# Designing a minibinder for the C-terminal region of TonB

The target is the C-terminal region of TonB from Paenimyroides.

Target sequence: MKKLILIILCVFCFKAANAQDKVFKNNEVAVIAEPYEGIALFYQTVAKQINVVNPAKLPAEKVDFRVFFVVEKDGSFSDFNVEGISFGYAENVISTLKQMPKWKPAVYNNENVRSQMVFPVTLIDSKAKK

Starting binder sequence: NSDPDEVEKYEVNLELPDGSKILRVFVFKQKGKYSIVYEVEKKYPGSPDGLGPIEIEFIDDPEEWQRLKEKYKKEAEEARRNQ

A model of the two together, with the target as the first chain:
């Protein structure tokens, strides 16, 4: 009896996880996930955080990285990943996302869905742009 | 005294030599630090539309920052008149 109940619970968990796990690409959804207060405020908030921590000189002429994350059905964020060498600045972007209100989730067939986001960021020192 | 923070947004439509476009420019003055944030319409390979790349330019010289702010303010005014 108890072992059968445990097996049934495990099977139920697998089914629930599969129904929950699909991550949509933005070209698959009817409405792309976005900040409730708008993308401009998101960029401003990220830039404000990075500007506060900016050293006197960047560690390279150009810092170029991408932050990948999932916007969940409830608008929360998960599955953070970083591509490129960020010298710690990607952590500032991730911290900003964690401090912001949840986003509007993506919509497919009138339902909120999980979606994959990518946020490319480039930092340049004006003296290096000569 | 404190030097008050300043944040302004300019809606522009500027093409760069590589064919990308600057959509918006944000100018930042915060606690003696100056920067300009460019929202660029440039597709990242494999990235969906909707969240474009940003470039953040850190500027040492307050006079250069002020000059660029006035430049993008004028660009935004021209873009509004032409559309």
């Amino acid at each position: 009896m108890k072992k059968l109940i445990l097996i049934i619970l495990c099977v139920f968990c697998f089914k629930a996880a599969n129904a929950q796990d699909k991550v949509f690409k933005n070209n698959e959804v009817a409405v792309i996930a976005e900040p409730y207060e708008g993308i401009a405020l998101f960029y401003q908030t990220v830039a404000k955080q990075i500007n506060v921590v900016n050293p006197a000189k960047l560690p390279a002429e150009k810092v170029d990285f991408r932050v990948f994350f999932v916007v969940e059905k409830d608008g929360s964020f998960s599955d953070f990943n970083v591509e490129g060498i960020s010298f710690g600045y990607a952590e500032n972007v991730i911290s900003t996302l964690k401090q912001m209100p949840k986003w509007k989730p993506a919509v497919y067939n009138n339902e909120n869905v999980r979606s994959q986001m990518v946020f490319p960021v480039t930092l340049i020192d004006s003296k290096a742009k000569k | 005294n404190s030097d008050p923070d300043e944040v302004e947004k300019y809606e522009v439509n500027l093409e760069l030599p590589d064919g990308s476009k600057i959509l918006r420019v944000f100018v930042f003055k915060q606690k003696g630090k100056y920067s300009i944030v460019y929202e660029v319409e440039k597709k990242y390979p494999g990235s969906p539309d909707g969240l474009g790349p940003i470039e953040i330019e850190f500027i040492d010289d307050p006079e250069e920052w002020q000059r660029l702010k006035e430049k993008y303010k004028k660009e935004a005014e021209e873009a509004r008149r032409n559309q």

All structures and outcomes here are model predictions, and none has been checked by experiment.

## The binder's loop and the strand that follows it

Problem: What happens to the starting binder, our first template, with tyrosine in place of Leu51, aspartate in place of Glu57 and glutamate in place of Asp60?

Solution: The design ranks lower. Leu51 nestles among target Ile39, Phe42, Tyr43, Trp103, Met117 and Phe119, whereas tyrosine leaves those aromatic rings for Ile32, Glu34 and Pro35. The shorter Asp57 loses the salt bridge to target Lys129, while Glu60 keeps the one to Lys127. Either disruption could be responsible.

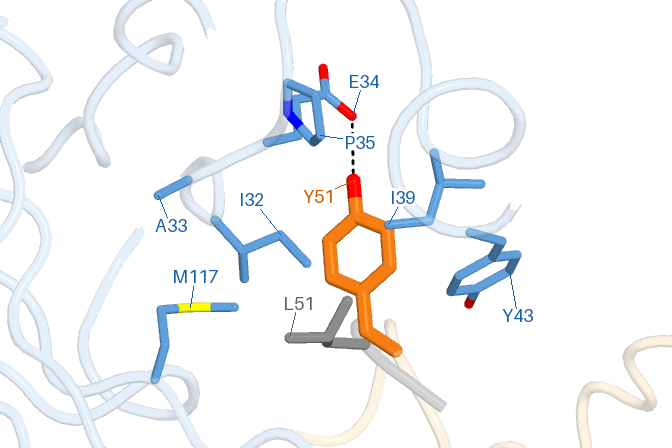
Tyrosine in place of Leu51 near target Pro35, Ile39 and Met117, with the old side chain gray, the new one orange and target residues blue. The close-ups each come from a single predicted structure, whose polar contacts are dashed; the text counts only contacts that most of the models share.

Problem: How does phenylalanine in place of the binder's Tyr44 fare?

Solution: Predicted binding is about the same. This loop residue, previously without a steady partner, now touches target Arg66 and Pro120 to no evident benefit. Tyr44 stays.

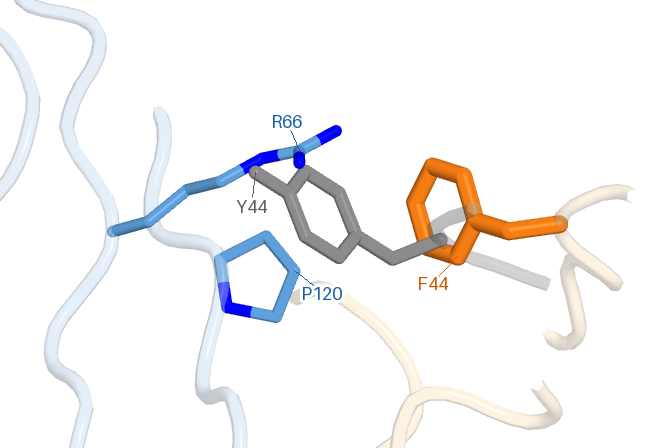
Phenylalanine in place of Tyr44 near target Arg66 and Pro120, with the old binder laid onto the new pose.

Problem: What about tryptophan in place of Tyr44, glutamate in place of Pro48 and tyrosine in place of Ile56?

Solution: Together they are predicted to impair binding. Trp44 reaches target Arg66, Val118 and Pro120, and the backbone of Glu48 hydrogen-bonds to target Asn26. Tyr56 gains hydrogen bonds to target Ala47 and Asn51 but loses isoleucine's contact with Ile50. That trade may be costly, though it is not tested alone.

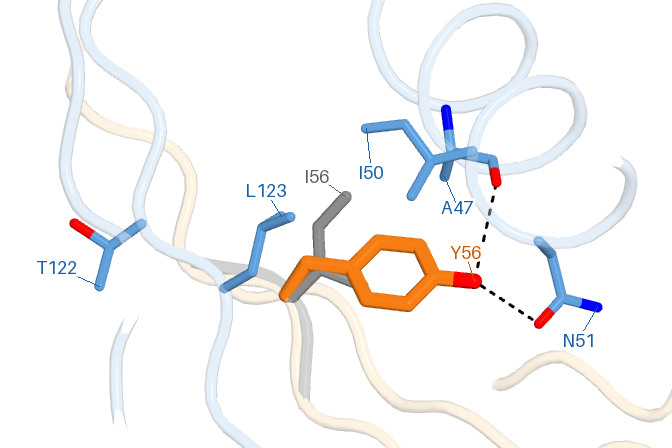
Tyrosine in place of Ile56, with target Ala47, Ile50, Asn51 and Leu123.

Problem: Does alanine in place of the binder's Ser47 matter?

Solution: The design scores level with the template, which is kept. Neither side chain makes lasting contact with the target from this loop position.

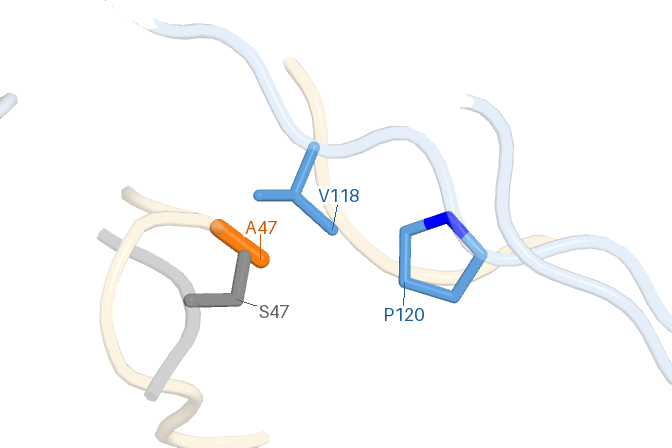
Alanine in place of Ser47, with target Val118 and Pro120.

Problem: What follows from glutamine in place of the binder's Phe58?

Solution: The model finds this design less likely to bind. Phe58 lies against target Ile50, Asn54, Leu58 and Leu123, on a strand whose backbone pairs with the target's. Glutamine preserves the pairing and hydrogen-bonds to target Asn51, but that apparently cannot replace the ring's nonpolar contacts.

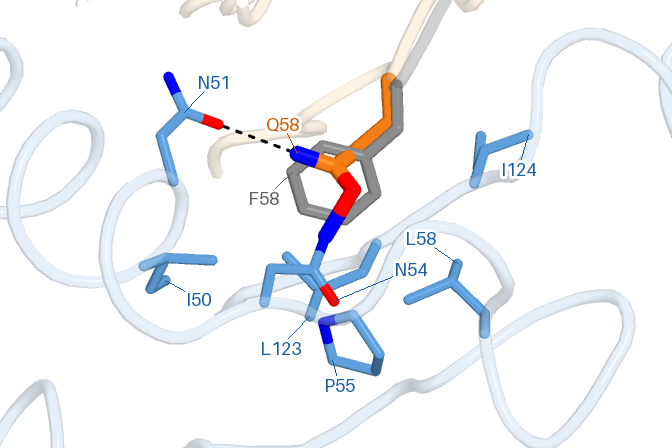
Glutamine in place of Phe58, with target Ile50, Asn51, Leu58 and Leu123.

Problem: How does the binder respond to methionine in place of Leu51, glycine in place of Glu55 and glutamate in place of Asp60?

Solution: It scores below the template. Methionine keeps leucine's partners and adds target Phe69, and Glu60 still pairs with target Lys127. Gly55 gives up the salt bridge to target Lys129 and most contact with Thr122 and Ile124. Glycine also tends to loosen strands, making it a plausible but unproven cause.

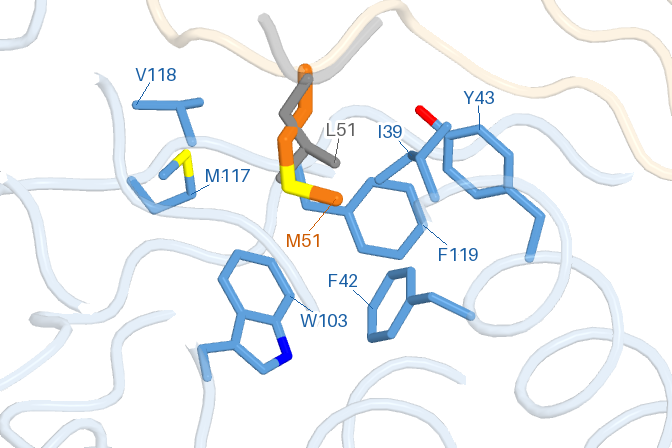
Methionine in place of Leu51, among target Ile39, Phe42, Trp103 and Phe119.

Problem: What if the strand carries glutamine in place of both Ile54 and Ile56, and methionine in place of Phe58?

Solution: The design ranks far lower. In the template, these side chains cover a nonpolar stretch including target Tyr43, Ala47, Ile50, Phe119, Val121 and Leu123. The model cannot place the new binder reliably, so its contacts are unknown. Polar amides probably suit this surface poorly.

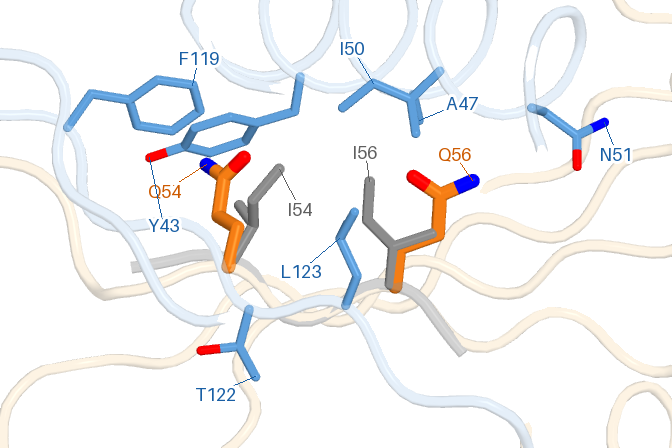
Glutamine in place of Ile54 and Ile56 near target Tyr43, Ala47 and Leu123, with the variant laid onto the earlier design's pose.

## Around the target's helical face

Problem: What does alanine in place of the binder's Lys33 do?

Solution: Predicted binding hardly moves, and the template stands. Lysine's hydrogen bonds to the backbone of target Val52 and Asn54 disappear, which suggests that they contribute little.

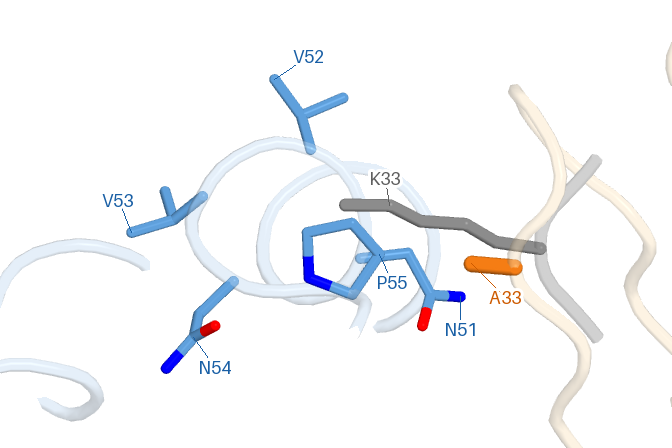
Alanine in place of Lys33, with target Val52 and Asn54.

Problem: And methionine in place of Val7, on the binder's first strand?

Solution: The two designs rank alike, so valine remains. Both side chains rest against target Gln44, and the longer one finds no additional partner.

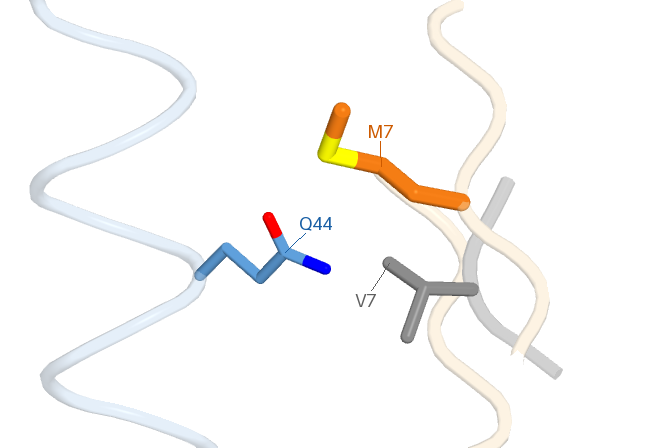
Methionine in place of Val7, beside target Gln44.

Problem: What is the effect of asparagine in place of Gly52, in the binder's loop?

Solution: It is predicted to stabilize the complex, and this design becomes the template. The backbone hydrogen bond to target Tyr43 persists. Elsewhere, Phe58 gains target Pro55 and Leu51 loses target Ile39. These contacts do not clearly explain the gain, though asparagine may restrain a loop that glycine leaves flexible.

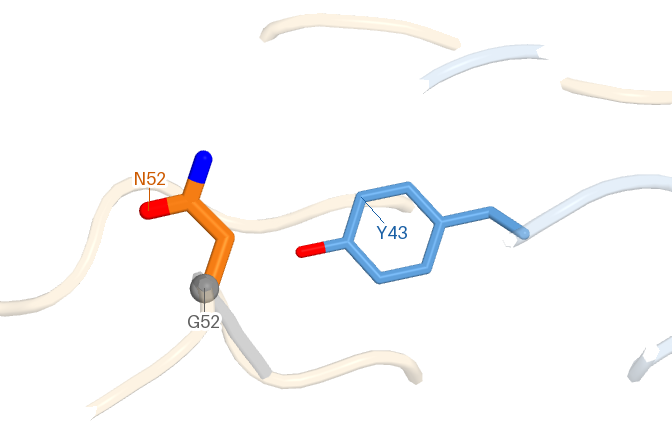
Asparagine in place of Gly52, beside target Tyr43.

Problem: With Asn52 present, how does isoleucine in place of the binder's Phe28 perform?

Solution: The design is more likely to bind, by the model, and is the new template. Phenylalanine touches target Gln44, Ala47 and Lys48; isoleucine keeps the latter pair and trades Gln44 for Asn51. A compact, branched side chain favors strands and may fit more closely against this helix.

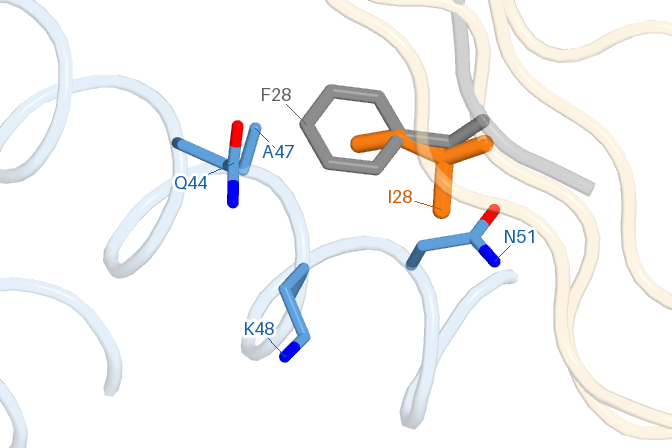
Isoleucine in place of Phe28, with target Gln44, Ala47, Lys48 and Asn51.

Problem: What comes of glutamine in place of Arg24, on the same binder strand?

Solution: The substitution is predicted to destabilize the complex. In this template arginine lies against target Ala40, which glutamine only grazes. With no salt bridge involved, the loss may reflect arginine's reach or shape.

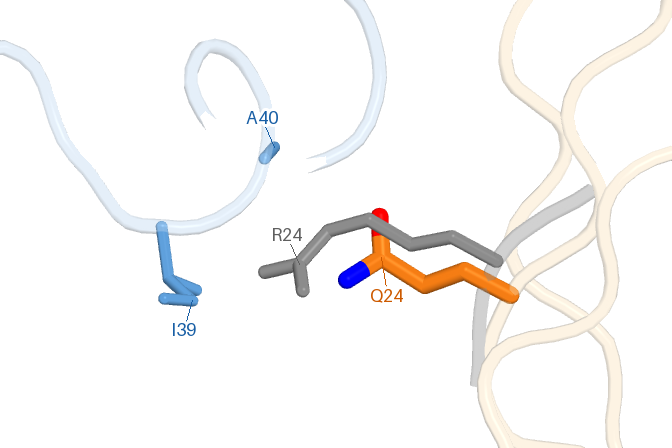
Glutamine in place of Arg24, near target Ile39 and Ala40.

## The binder's sheet and the loop pocket

Problem: What results from tyrosine in place of both Arg24 and Ile28, with valine in place of Leu51?

Solution: The design scores far below the template. Tyr24 has no stable partner, and Tyr28 loses target Lys48 and Asn51 while gaining Gln44. Val51 picks up target Ile39 but loses Phe42, Met117 and the backbone pairing that Leu51 now makes with Val118. The blame cannot be assigned to one substitution.

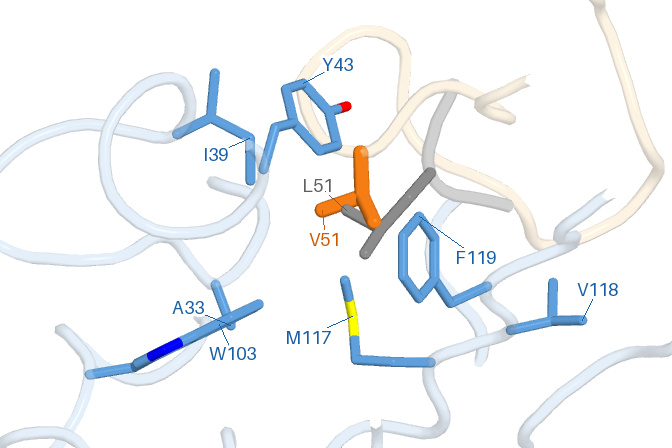
Valine in place of Leu51, with target Ile39, Trp103, Val118 and Phe119.

Problem: What about tyrosine in place of Arg24, leucine in place of Phe26 and tryptophan in place of Leu51?

Solution: This combination ranks lower. Tyr24 meets target Ala40 and Tyr43, which Leu26 abandons, keeping only Gln44. Trp51 touches target Ile39, Trp103 and Met117 but loses Phe42, Phe119 and the Val118 pairing. Its bulk may suit the pocket poorly, although the other substitutions cloud that reading.

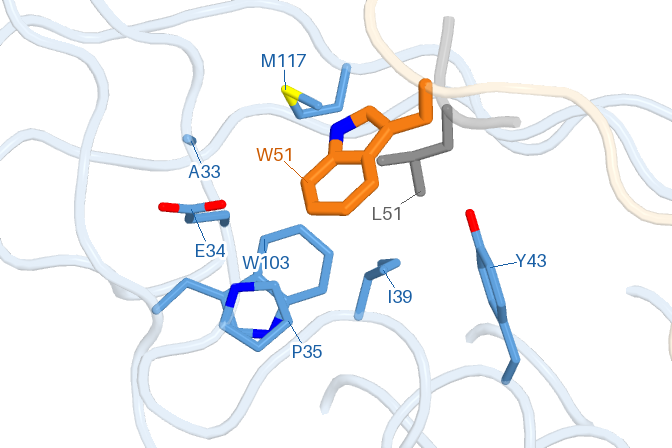
Tryptophan in place of Leu51, with target Ile39, Trp103 and Met117.

Problem: How does aspartate in place of the binder's Phe58 compare with the template?

Solution: It is predicted to impair binding severely. The ring's contacts with target Ile50, Asn54, Pro55, Leu58 and Leu123 vanish along with the strand pairing here, leaving a backbone hydrogen bond to Ser126. As with glutamine, a polar group seems ill suited to this patch, and a charged one especially so.

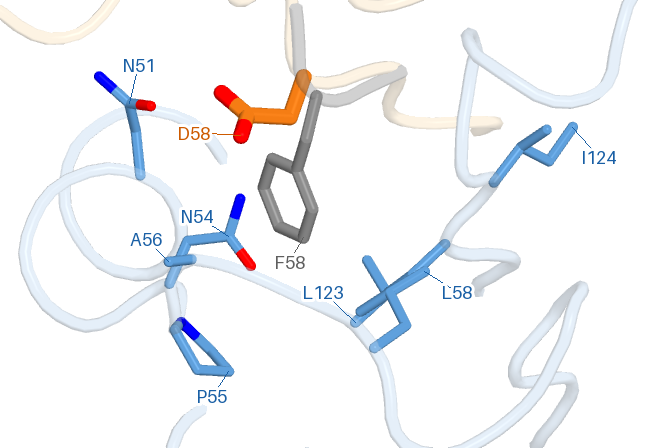
Aspartate in place of Phe58, with target Asn54, Pro55, Leu58 and Leu123.

Problem: What changes with methionine in place of the binder's Phe26?

Solution: The ranking is essentially unchanged, and Phe26 stays. Methionine retains target Gln44 but loses Ala40 and Tyr43. Binder Lys9 now reaches target Ala40 and hydrogen-bonds to Gln44, perhaps compensating.

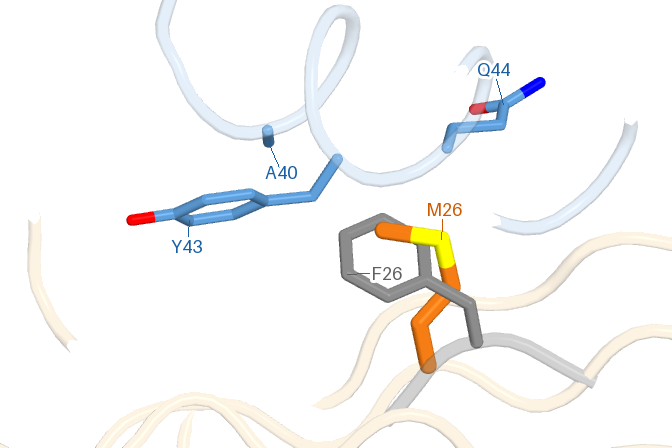
Methionine in place of Phe26, with target Ala40, Tyr43 and Gln44.

Problem: Does histidine in place of the binder's Tyr34 make a difference?

Solution: The design is about as likely to bind, by the model, and is not adopted. Tyr34's backbone hydrogen-bonds to target Asn54, whereas histidine only brushes Asn51 and Asn54, so that bond seems dispensable.

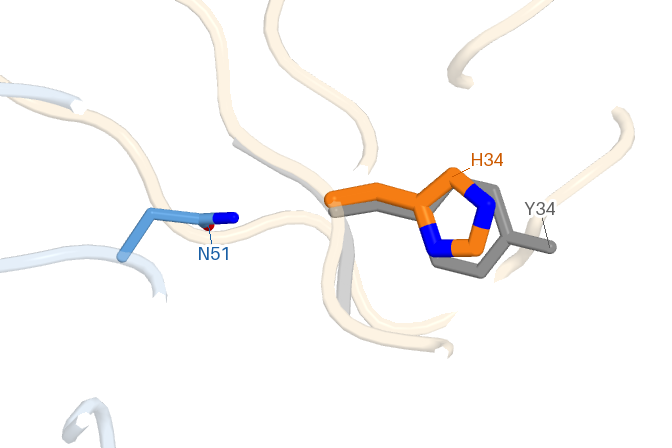
Histidine in place of Tyr34, near target Asn51.

Problem: What happens with alanine in place of Glu39, on the same binder strand?

Solution: It scores below the template. Both residues touch target Tyr43, so the local contacts offer no clear explanation. The effect may be indirect, since binder Asp49 loses target Gln116 and Phe58 loses target Pro55, though other contacts form.

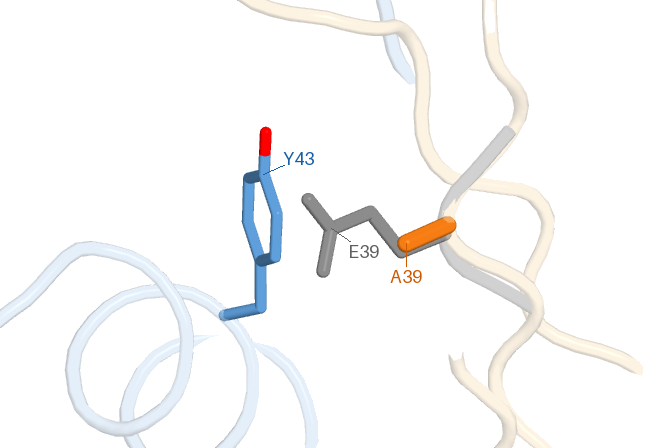
Alanine in place of Glu39, beside target Tyr43.

Problem: What do arginine in place of Lys33, methionine in place of Ser35 and glutamate in place of Pro48 do together?

Solution: They are predicted to improve binding, and all are carried forward. Arg33 lies along target Asn51 and Pro55, hydrogen-bonding to Asn51 and the backbone of Asn54 and Pro55. Met35 exchanges serine's hydrogen bond to target Asn51 for close packing. Glu48 keeps the backbone bond to target Asn26 but loses Asn27. Fuller coverage around Asn51 may help, but no substitution is isolated.

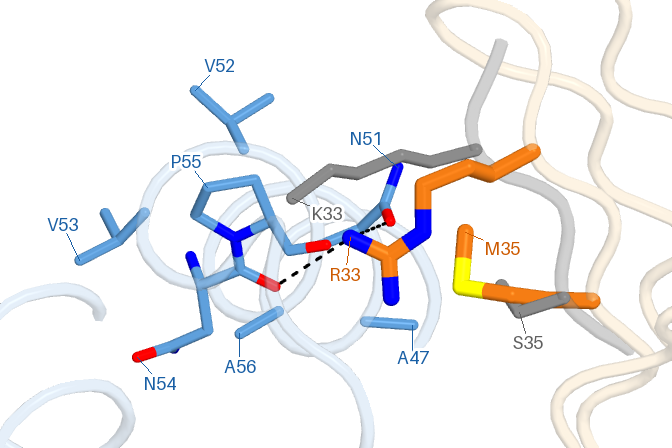
Arginine in place of Lys33 and methionine in place of Ser35, with target Asn51, Asn54 and Pro55.

## The whole interface

This design is the best overall and ranks far above the start, with a confidently predicted interface. It carries Ile28, Arg33, Met35, Glu48 and Asn52.

Final binder sequence: NSDPDEVEKYEVNLELPDGSKILRVFVIKQKGRYMIVYEVEKKYPGSEDGLNPIEIEFIDDPEEWQRLKEKYKKEAEEARRNQ

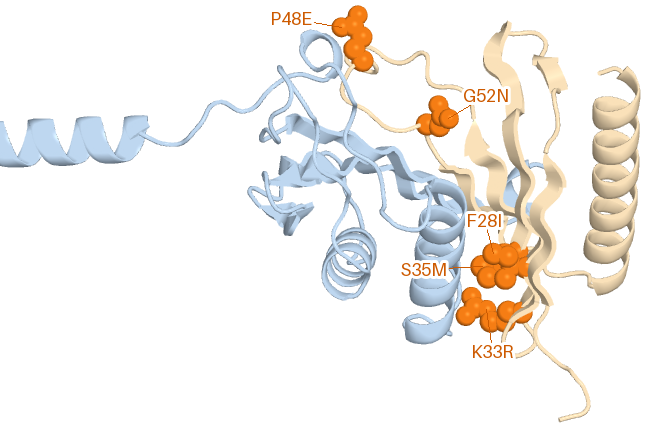
The final complex, with the target pale blue, the binder pale orange and side chains that differ from the start as orange spheres.

The predictions favor a binder strand paired with the target's backbone from Pro120 to Ser126. Binder Ile54, Ile56 and Phe58 supply its nonpolar face, with the clearest evidence for Phe58. Glu55, Glu57 and Asp60 complement target Lys127 and Lys129, though their separate value is untested.

In the binder's loop, the model prefers asparagine at 52, and every design that replaces Leu51 beside target Trp103 and Phe119 ranks lower, always with other substitutions present. Along the helical face, it favors compact Ile28, the long side chains of Arg24 and Glu39, and Arg33 with Met35 as part of a set that includes Glu48. Binder positions 7, 26, 34, 44 and 47 tolerate the single substitutions tried. Above all, the predictions argue against polar or charged side chains on the pairing strand's nonpolar face, even when they offer a new hydrogen bond.